The surface this nanobody covers is a mostly helical patch, with hydrophobic side chains and a serine set among acidic residues. It belongs to a carrier domain-containing protein from Flavobacteriaceae, and the sequence may represent just one domain.

Target: MQTETDTKTKVKNYIIESTFDDVEKIKDDTLIFEEGILDSMGLLFLIEFLQEEFNLTTSDEELVVENFQSINNIIAFIESKM

Starting nanobody: QVQLVESGGGMVQPGGSLRLSCAASGFTFSDYTMSWVRRAPGKGPEWVSTIKSGDGSTSYADSVKGRFTISRDNAKNTLYLQMNSLKPEDTALYYCTAEGNPELVKYVSDLVYWGQGTQVTVSS

Modelled complex:
């Protein structure tokens, strides 16, 4: 079973490696798209990473962009599926 | 119903040229940032080039800079990729993509639209 800390570390590391922005800007509540950390293609690749890394079974109706706006939102979504 | 239909692929020898086209429909073409993405055999997707809506600024992967030119014709709803000095490593299925604004899109399925791809093969 993944712990919340382990989950957050994996998600944060992926986002850090996926952006050209300053790592210091990336907080748990940073709005990834409004702050320009990732674009739409970056989000799509992030979601594919999450599905594979955490073995998520998701429907198109569950993949709502709002659920991926920040690290906090992403963690909550992952935990809701585990 | 969004459609992106690529054409212009084919077989060429190293050093040759091809021009890819992508015909778009079902959305306001001029509002969308457009990109080319390629998939070589046995590899994941590789971003090639982007042309933004608005100012029309362009960007390229290092592997294609100086050889490829992206352009768009908003009056014809068409995206282009001029490919010169082609190399065997450019062999791939080339996809046209349209990028939606994540602040306006509700569902992940609407973030990026993909065409079916057009095959480019560079071989002697």

Nothing here is measured: the structures are predictions, and every statement about binding is inferred from them. Numbering is sequential along each chain, without an antibody scheme. Each variant is made from the baseline, the best design so far. All mutated residues lie in the binder's CDR3 loop, and the residues they touch are the target's.

The first variant changes E to R at position 99, G to S at 100 and Y to V at 107. E99 rests on target S40 near the like-charged D39, the G100 backbone hydrogen-bonds to S40, and Y107 lies against E61 and V64. The calculation disfavors the set. It yields no reliable pose, so the new contacts are unknown.

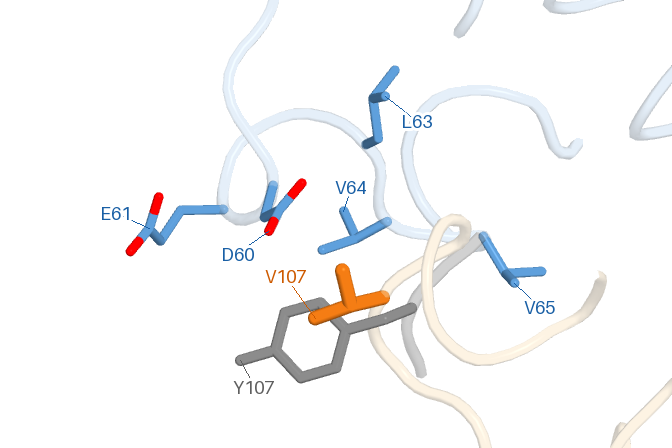
Y to V at 107 near target E61 and V64, with the old side chain gray, the new one orange and target residues blue. In every panel, a dashed line is a polar contact in that particular model; a bond that most other predictions lack is treated as absent in the text.

Next come E to N at both 99 and 103, and L to F at 111. The glutamates sit near target D39 and E34 respectively, while L111 touches S40, L43 and V65. These mutations are predicted to be harmful. Placement is uncertain, and removing like charges is apparently not enough in this combination.

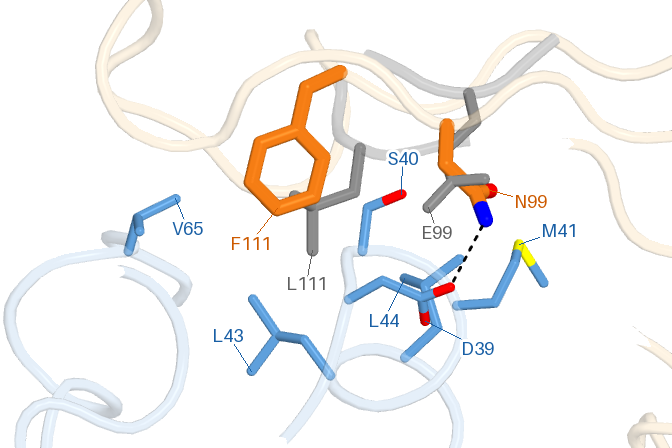
L to F at 111 and E to N at 99, with target D39, S40, L43 and V65.

E to S at position 99 is joined by E to Y at 103 and Y to K at 107. The old residues meet target S40, E34 and the E61/V64 pair, in that order. This variant is disfavored, with no dependable structure to explain why.

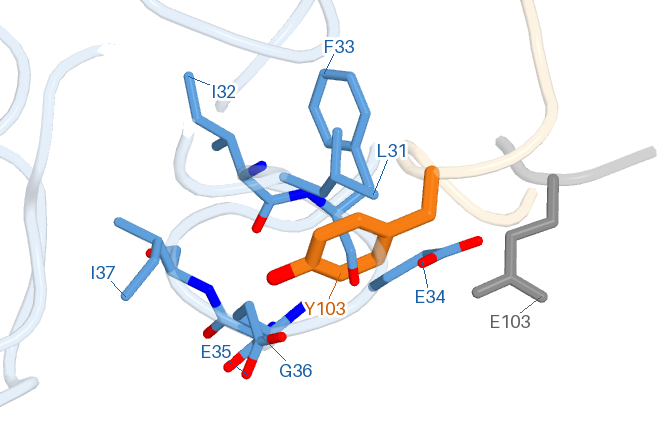
E to Y at 103, overlaid on the baseline pose beside target F33 and E34.

Another variant takes E to Y at 99, L to N at 111 and V to M at 112. E99 and L111 share target S40, and V112 lies on M41 and L44. The predicted effect is harmful. The pose is unresolved, though a polar asparagine may poorly replace leucine against target L43 and V65.

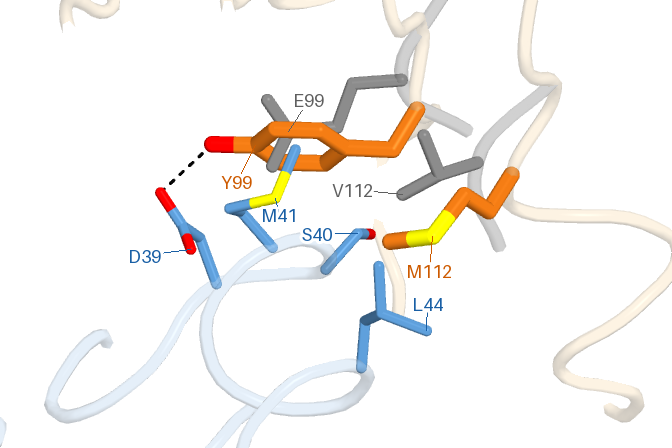
E to Y at 99 and V to M at 112, near target D39, S40, M41 and L44.

E to R at 99, P to A at 102 and V to N at 112 alter the residue near target D39, the proline on F33 and S40, and the valine on M41 and L44. The calculation disfavors them. No clear pose emerges, so lost hydrophobic contact is only a possible cause.

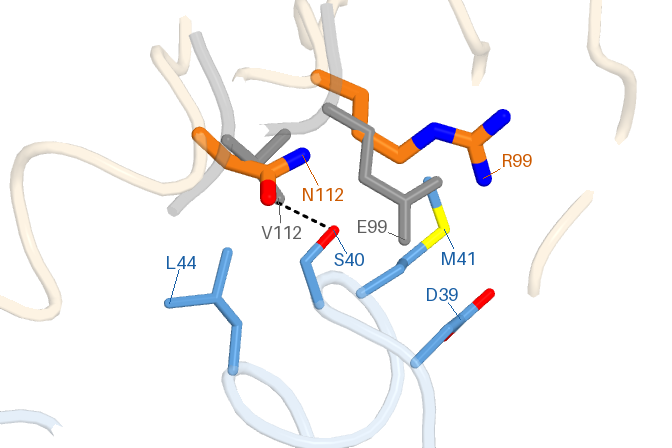
V to N at 112 and E to R at 99, with target D39, M41 and L44.

E to F at position 103 comes with V to M at 105 and L to Y at 111. E103 touches target E34, V105 grazes V65, and L111 meets S40, L43 and V65. Together they are predicted to be harmful. Tyrosine may be too bulky at 111, but the complex is too uncertain to tell.

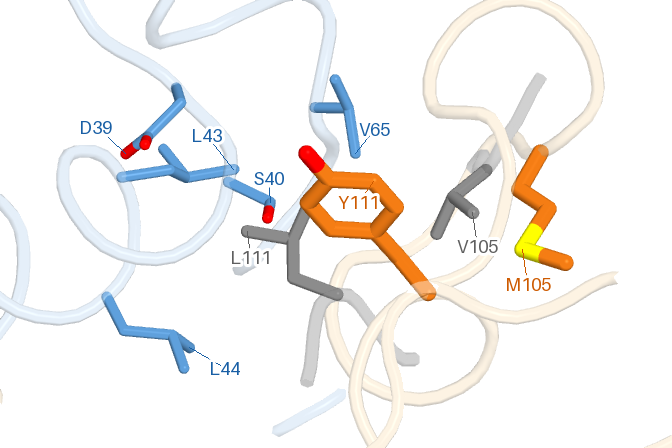
L to Y at 111 and V to M at 105, beside target S40, L43 and V65.

The next mutations are T to R at 97, Y to H at 107 and V to Y at 108. T97 has no steady contact, and Y107 covers target E61 and V64. V108 nestles among I47, L63 and F68, its backbone hydrogen-bonded to that of L63. The variant is disfavored. It has no trustworthy pose; plausibly, tyrosine overfills the valine's site.

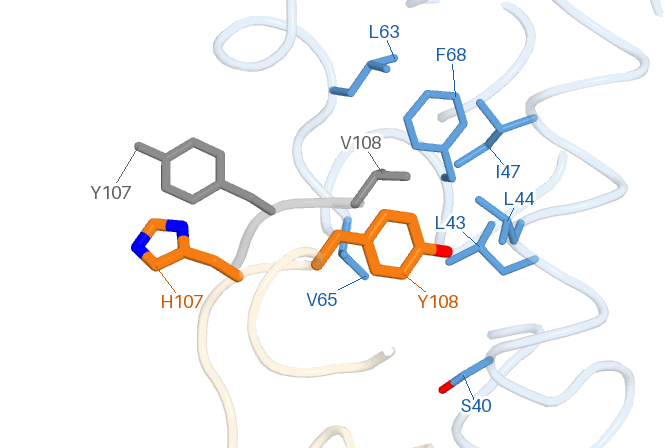
V to Y at 108 and Y to H at 107, overlaid on the baseline pose with target I47, L63 and F68.

P to E at 102, K to V at 106 and L to E at 111 replace the proline on target F33, a lysine paired backbone to backbone with V65, and the leucine on L43. The prediction is that they are harmful. Contacts cannot be assigned, although added carboxylates seem ill suited to a hydrophobic patch with acidic surroundings.

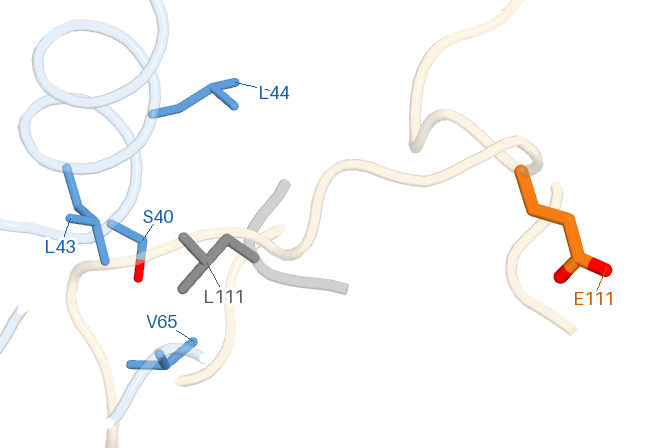
L to E at 111, overlaid on the baseline pose near target S40, L43 and V65.

E to S at position 99, E to L at 103 and V to Q at 112 affect contacts with target S40, E34 and the M41/L44 pair. The calculation disfavors the combination, leaving the starting design as the baseline. Glutamine may be too polar for that pair, but no firm pose supports the idea.

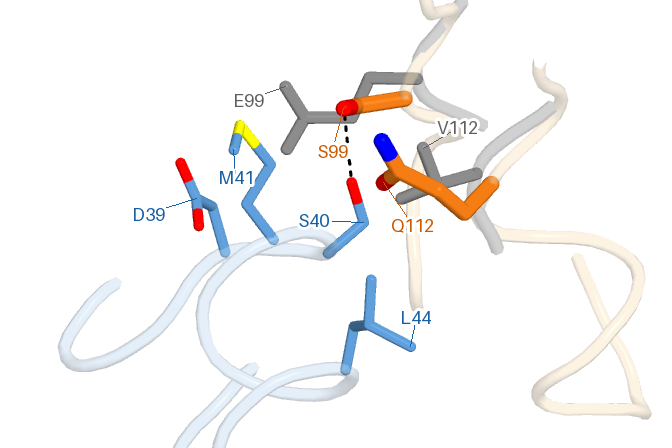
V to Q at 112 and E to S at 99, with target S40, M41 and L44.

G to L at position 100 accompanies E to L at 103 and V to F at 112. G100 hydrogen-bonds to target S40, E103 lies against E34, and V112 touches M41 and L44. This set is favored and becomes the baseline. L100 keeps the backbone bond, L103 covers F33 and E34, and F112 spans S40, M41 and L44. In the binder's framework, V37 and W47 now reach target M41, and W47 also meets F45, while binder L111 loses V65. Broader hydrophobic burial and less charge repulsion probably contribute, though no single mutation can be credited.

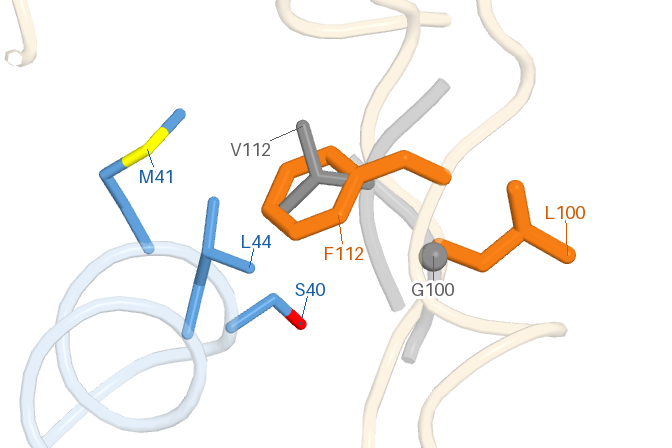
V to F at 112 and G to L at 100, beside target S40, M41 and L44.

E to D at 99, L to I at 100 and P to I at 102 follow. E99 and L100 contact target S40, and P102 rests on F33. The changes are predicted to be harmless but offer no clear gain, so the baseline stays. D99 only brushes M41, I100 retains the backbone bond, and I102 reaches F33, S40, L43 and V65. Binder V108 adds L43. Extra contacts evidently need not improve a design.

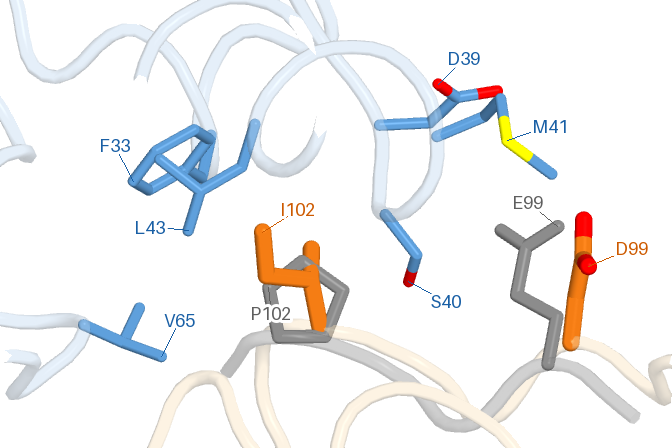
P to I at 102 and E to D at 99, with target F33, S40, M41, L43 and V65.

L to E at position 104 changes a residue with no steady target contact. It is predicted to be helpful and is carried forward. E104 has no steady partner either, so contacts do not explain the gain. A charged side chain may simply suit a solvent-facing position better.

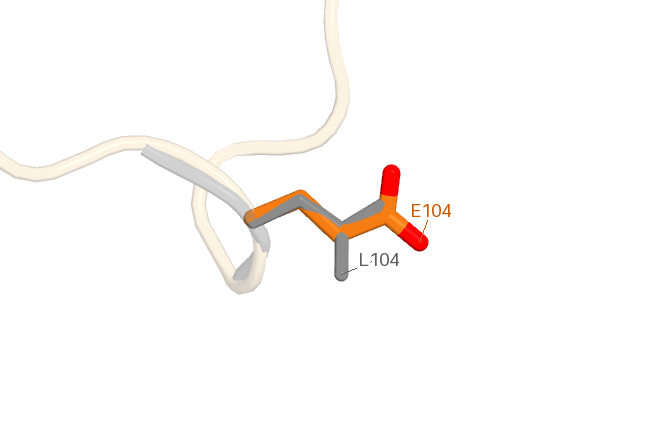
L to E at 104, with no target residue close enough to draw.

N to P at 101, V to I at 108 and L to E at 111 are tried together. N101 grazes target S40, V108 sits among I47, L63 and F68, and L111 touches S40 and L43. The calculation strongly disfavors this variant. No reliable pose remains; proline could distort the loop, or glutamate could be costly to bury.

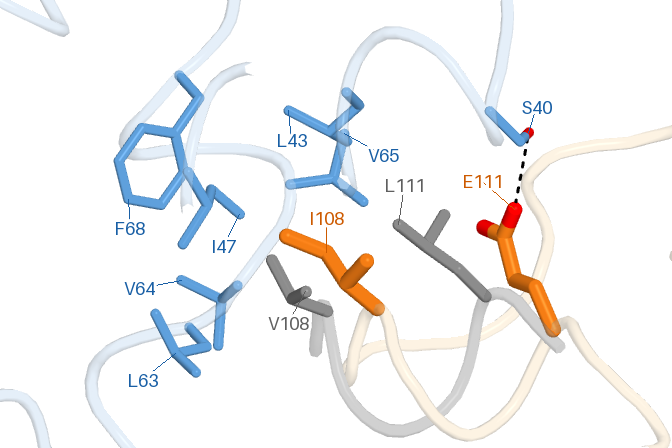
V to I at 108 and L to E at 111, near target L43, I47, L63 and F68.

T to S at 97, L to G at 100 and S to T at 109 come next. T97 and S109 lightly touch target M41 and D60 respectively, and L100 bonds to S40. The set is predicted to be very harmful. S97 has no steady contact, G100 keeps the bond, and T109 settles against D60. However, binder V37 and W47 lose target M41, and binder P45 loses target F45. Glycine may loosen a loop shape that supports these framework contacts.

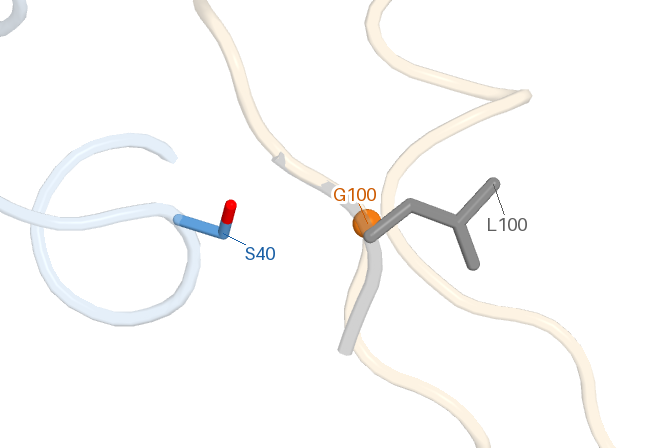
L to G at 100 beside target S40.

Another variant combines L to G at 100, L to E at 103 and V to I at 108. The old residues engage target S40, the F33/E34 pair, and the I47/L63/F68 cluster. It is heavily disfavored. G100 only skims S40, and E103 has no steady contact. I108 keeps I47 and the L63 backbone bond and touches L43 and V65, but loses F68. These losses seem to outweigh new contacts from binder V37, E99 and K106 to target F45, S40 and V64, respectively.

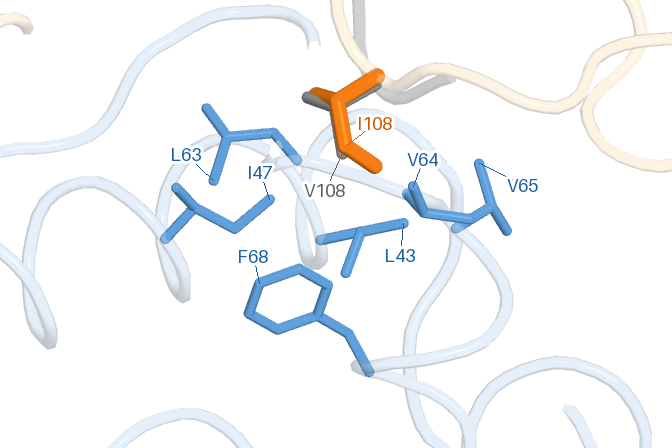
V to I at 108 among target L43, I47, L63, V65 and F68.

E to R at position 99 is grouped with V to I at 105 and L to M at 111. In this baseline E99 hydrogen-bonds to the target S40 backbone near D39, V105 grazes V65, and L111 meets S40 and L43. The predicted harm is large. Without a dependable pose, the cause stays open.

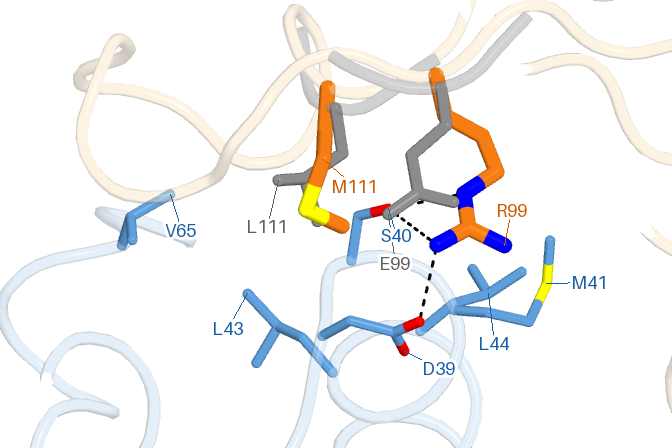
E to R at 99 and L to M at 111, with target D39, S40 and L43.

N to R at 101, P to A at 102 and F to I at 112 all replace residues touching target S40, N101 only faintly. P102 also meets F33, and F112 covers M41 and L44. The calculation disfavors the trio. R101 remains peripheral, A102 keeps F33 and forms a backbone hydrogen bond to S40, and I112 holds M41 and L44 but loses S40. The smaller side chains at 102 and 112 may fill the interface less well.

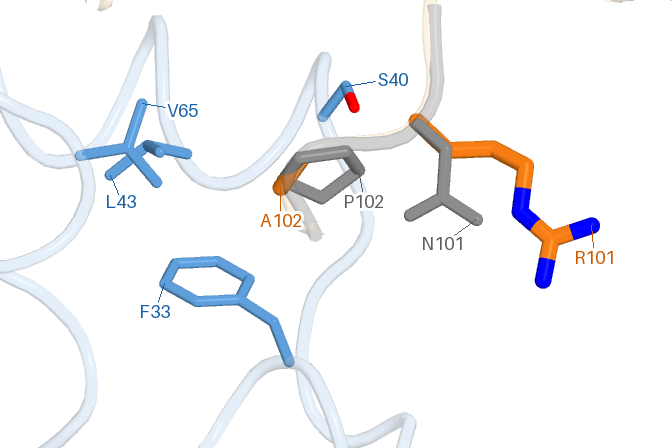
P to A at 102 and N to R at 101, near target F33 and S40.

E to S at 99 comes with V to L at 105 and S to L at 109. E99 bonds to target S40 near D39, while V105 and S109 just reach V65 and D60. The mutations are predicted to be helpful, and all are kept. S99 and L105 only brush S40 and V65, while L109 lies against D60. Binder P102, K106 and V108 gain target D39, V64 and L43 respectively, and binder L111 loses L43. Reduced repulsion and added packing may both help, but the same serine appears in disfavored variants, so context probably matters.

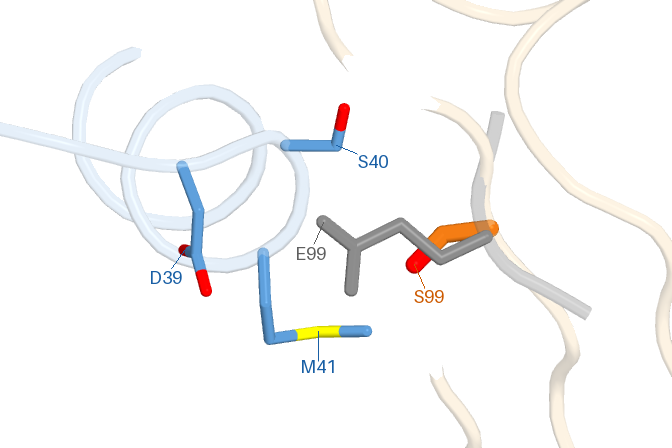
E to S at 99 with target D39, S40 and M41.

This variant is the best overall, strongly favored by the calculation over the start, and its interface is predicted with confidence. It carries S99, L100, L103, E104, L105, L109 and F112.

Final nanobody: QVQLVESGGGMVQPGGSLRLSCAASGFTFSDYTMSWVRRAPGKGPEWVSTIKSGDGSTSYADSVKGRFTISRDNAKNTLYLQMNSLKPEDTALYYCTASLNPLELKYVLDLFYWGQGTQVTVSS

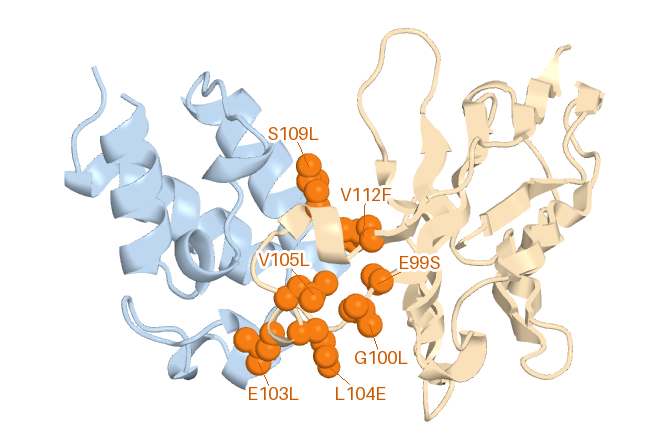
The final complex, with the target pale blue, the binder pale orange and side chains that differ from the start as orange spheres.

Against this target, the predictions favor a largely hydrophobic CDR3 held by backbone hydrogen bonds, from binder 100 to target S40, 106 to V65 and 108 to L63. They favor valine at 108 among target L43, I47, L63, V65 and F68, and phenylalanine at 112 over S40, M41 and L44. Target F33 is suited by proline or isoleucine at 102 and leucine at 103, while position 100 takes leucine or isoleucine. Binder Y107 covers target E61 and V64, and L109 covers D60. The binder's framework residues V37, P45, W47 and W114 extend the nonpolar cover across target M41, L44 and F45.

The best design has neutral residues at 99 and 103, near target D39 and E34, and glutamate at the noncontacting position 104, the only mutation tested alone. The predictions argue against glycine at 100, larger side chains at 108, polar ones at 112 and replacing L111, though each of these cautions rests on variants with several mutations.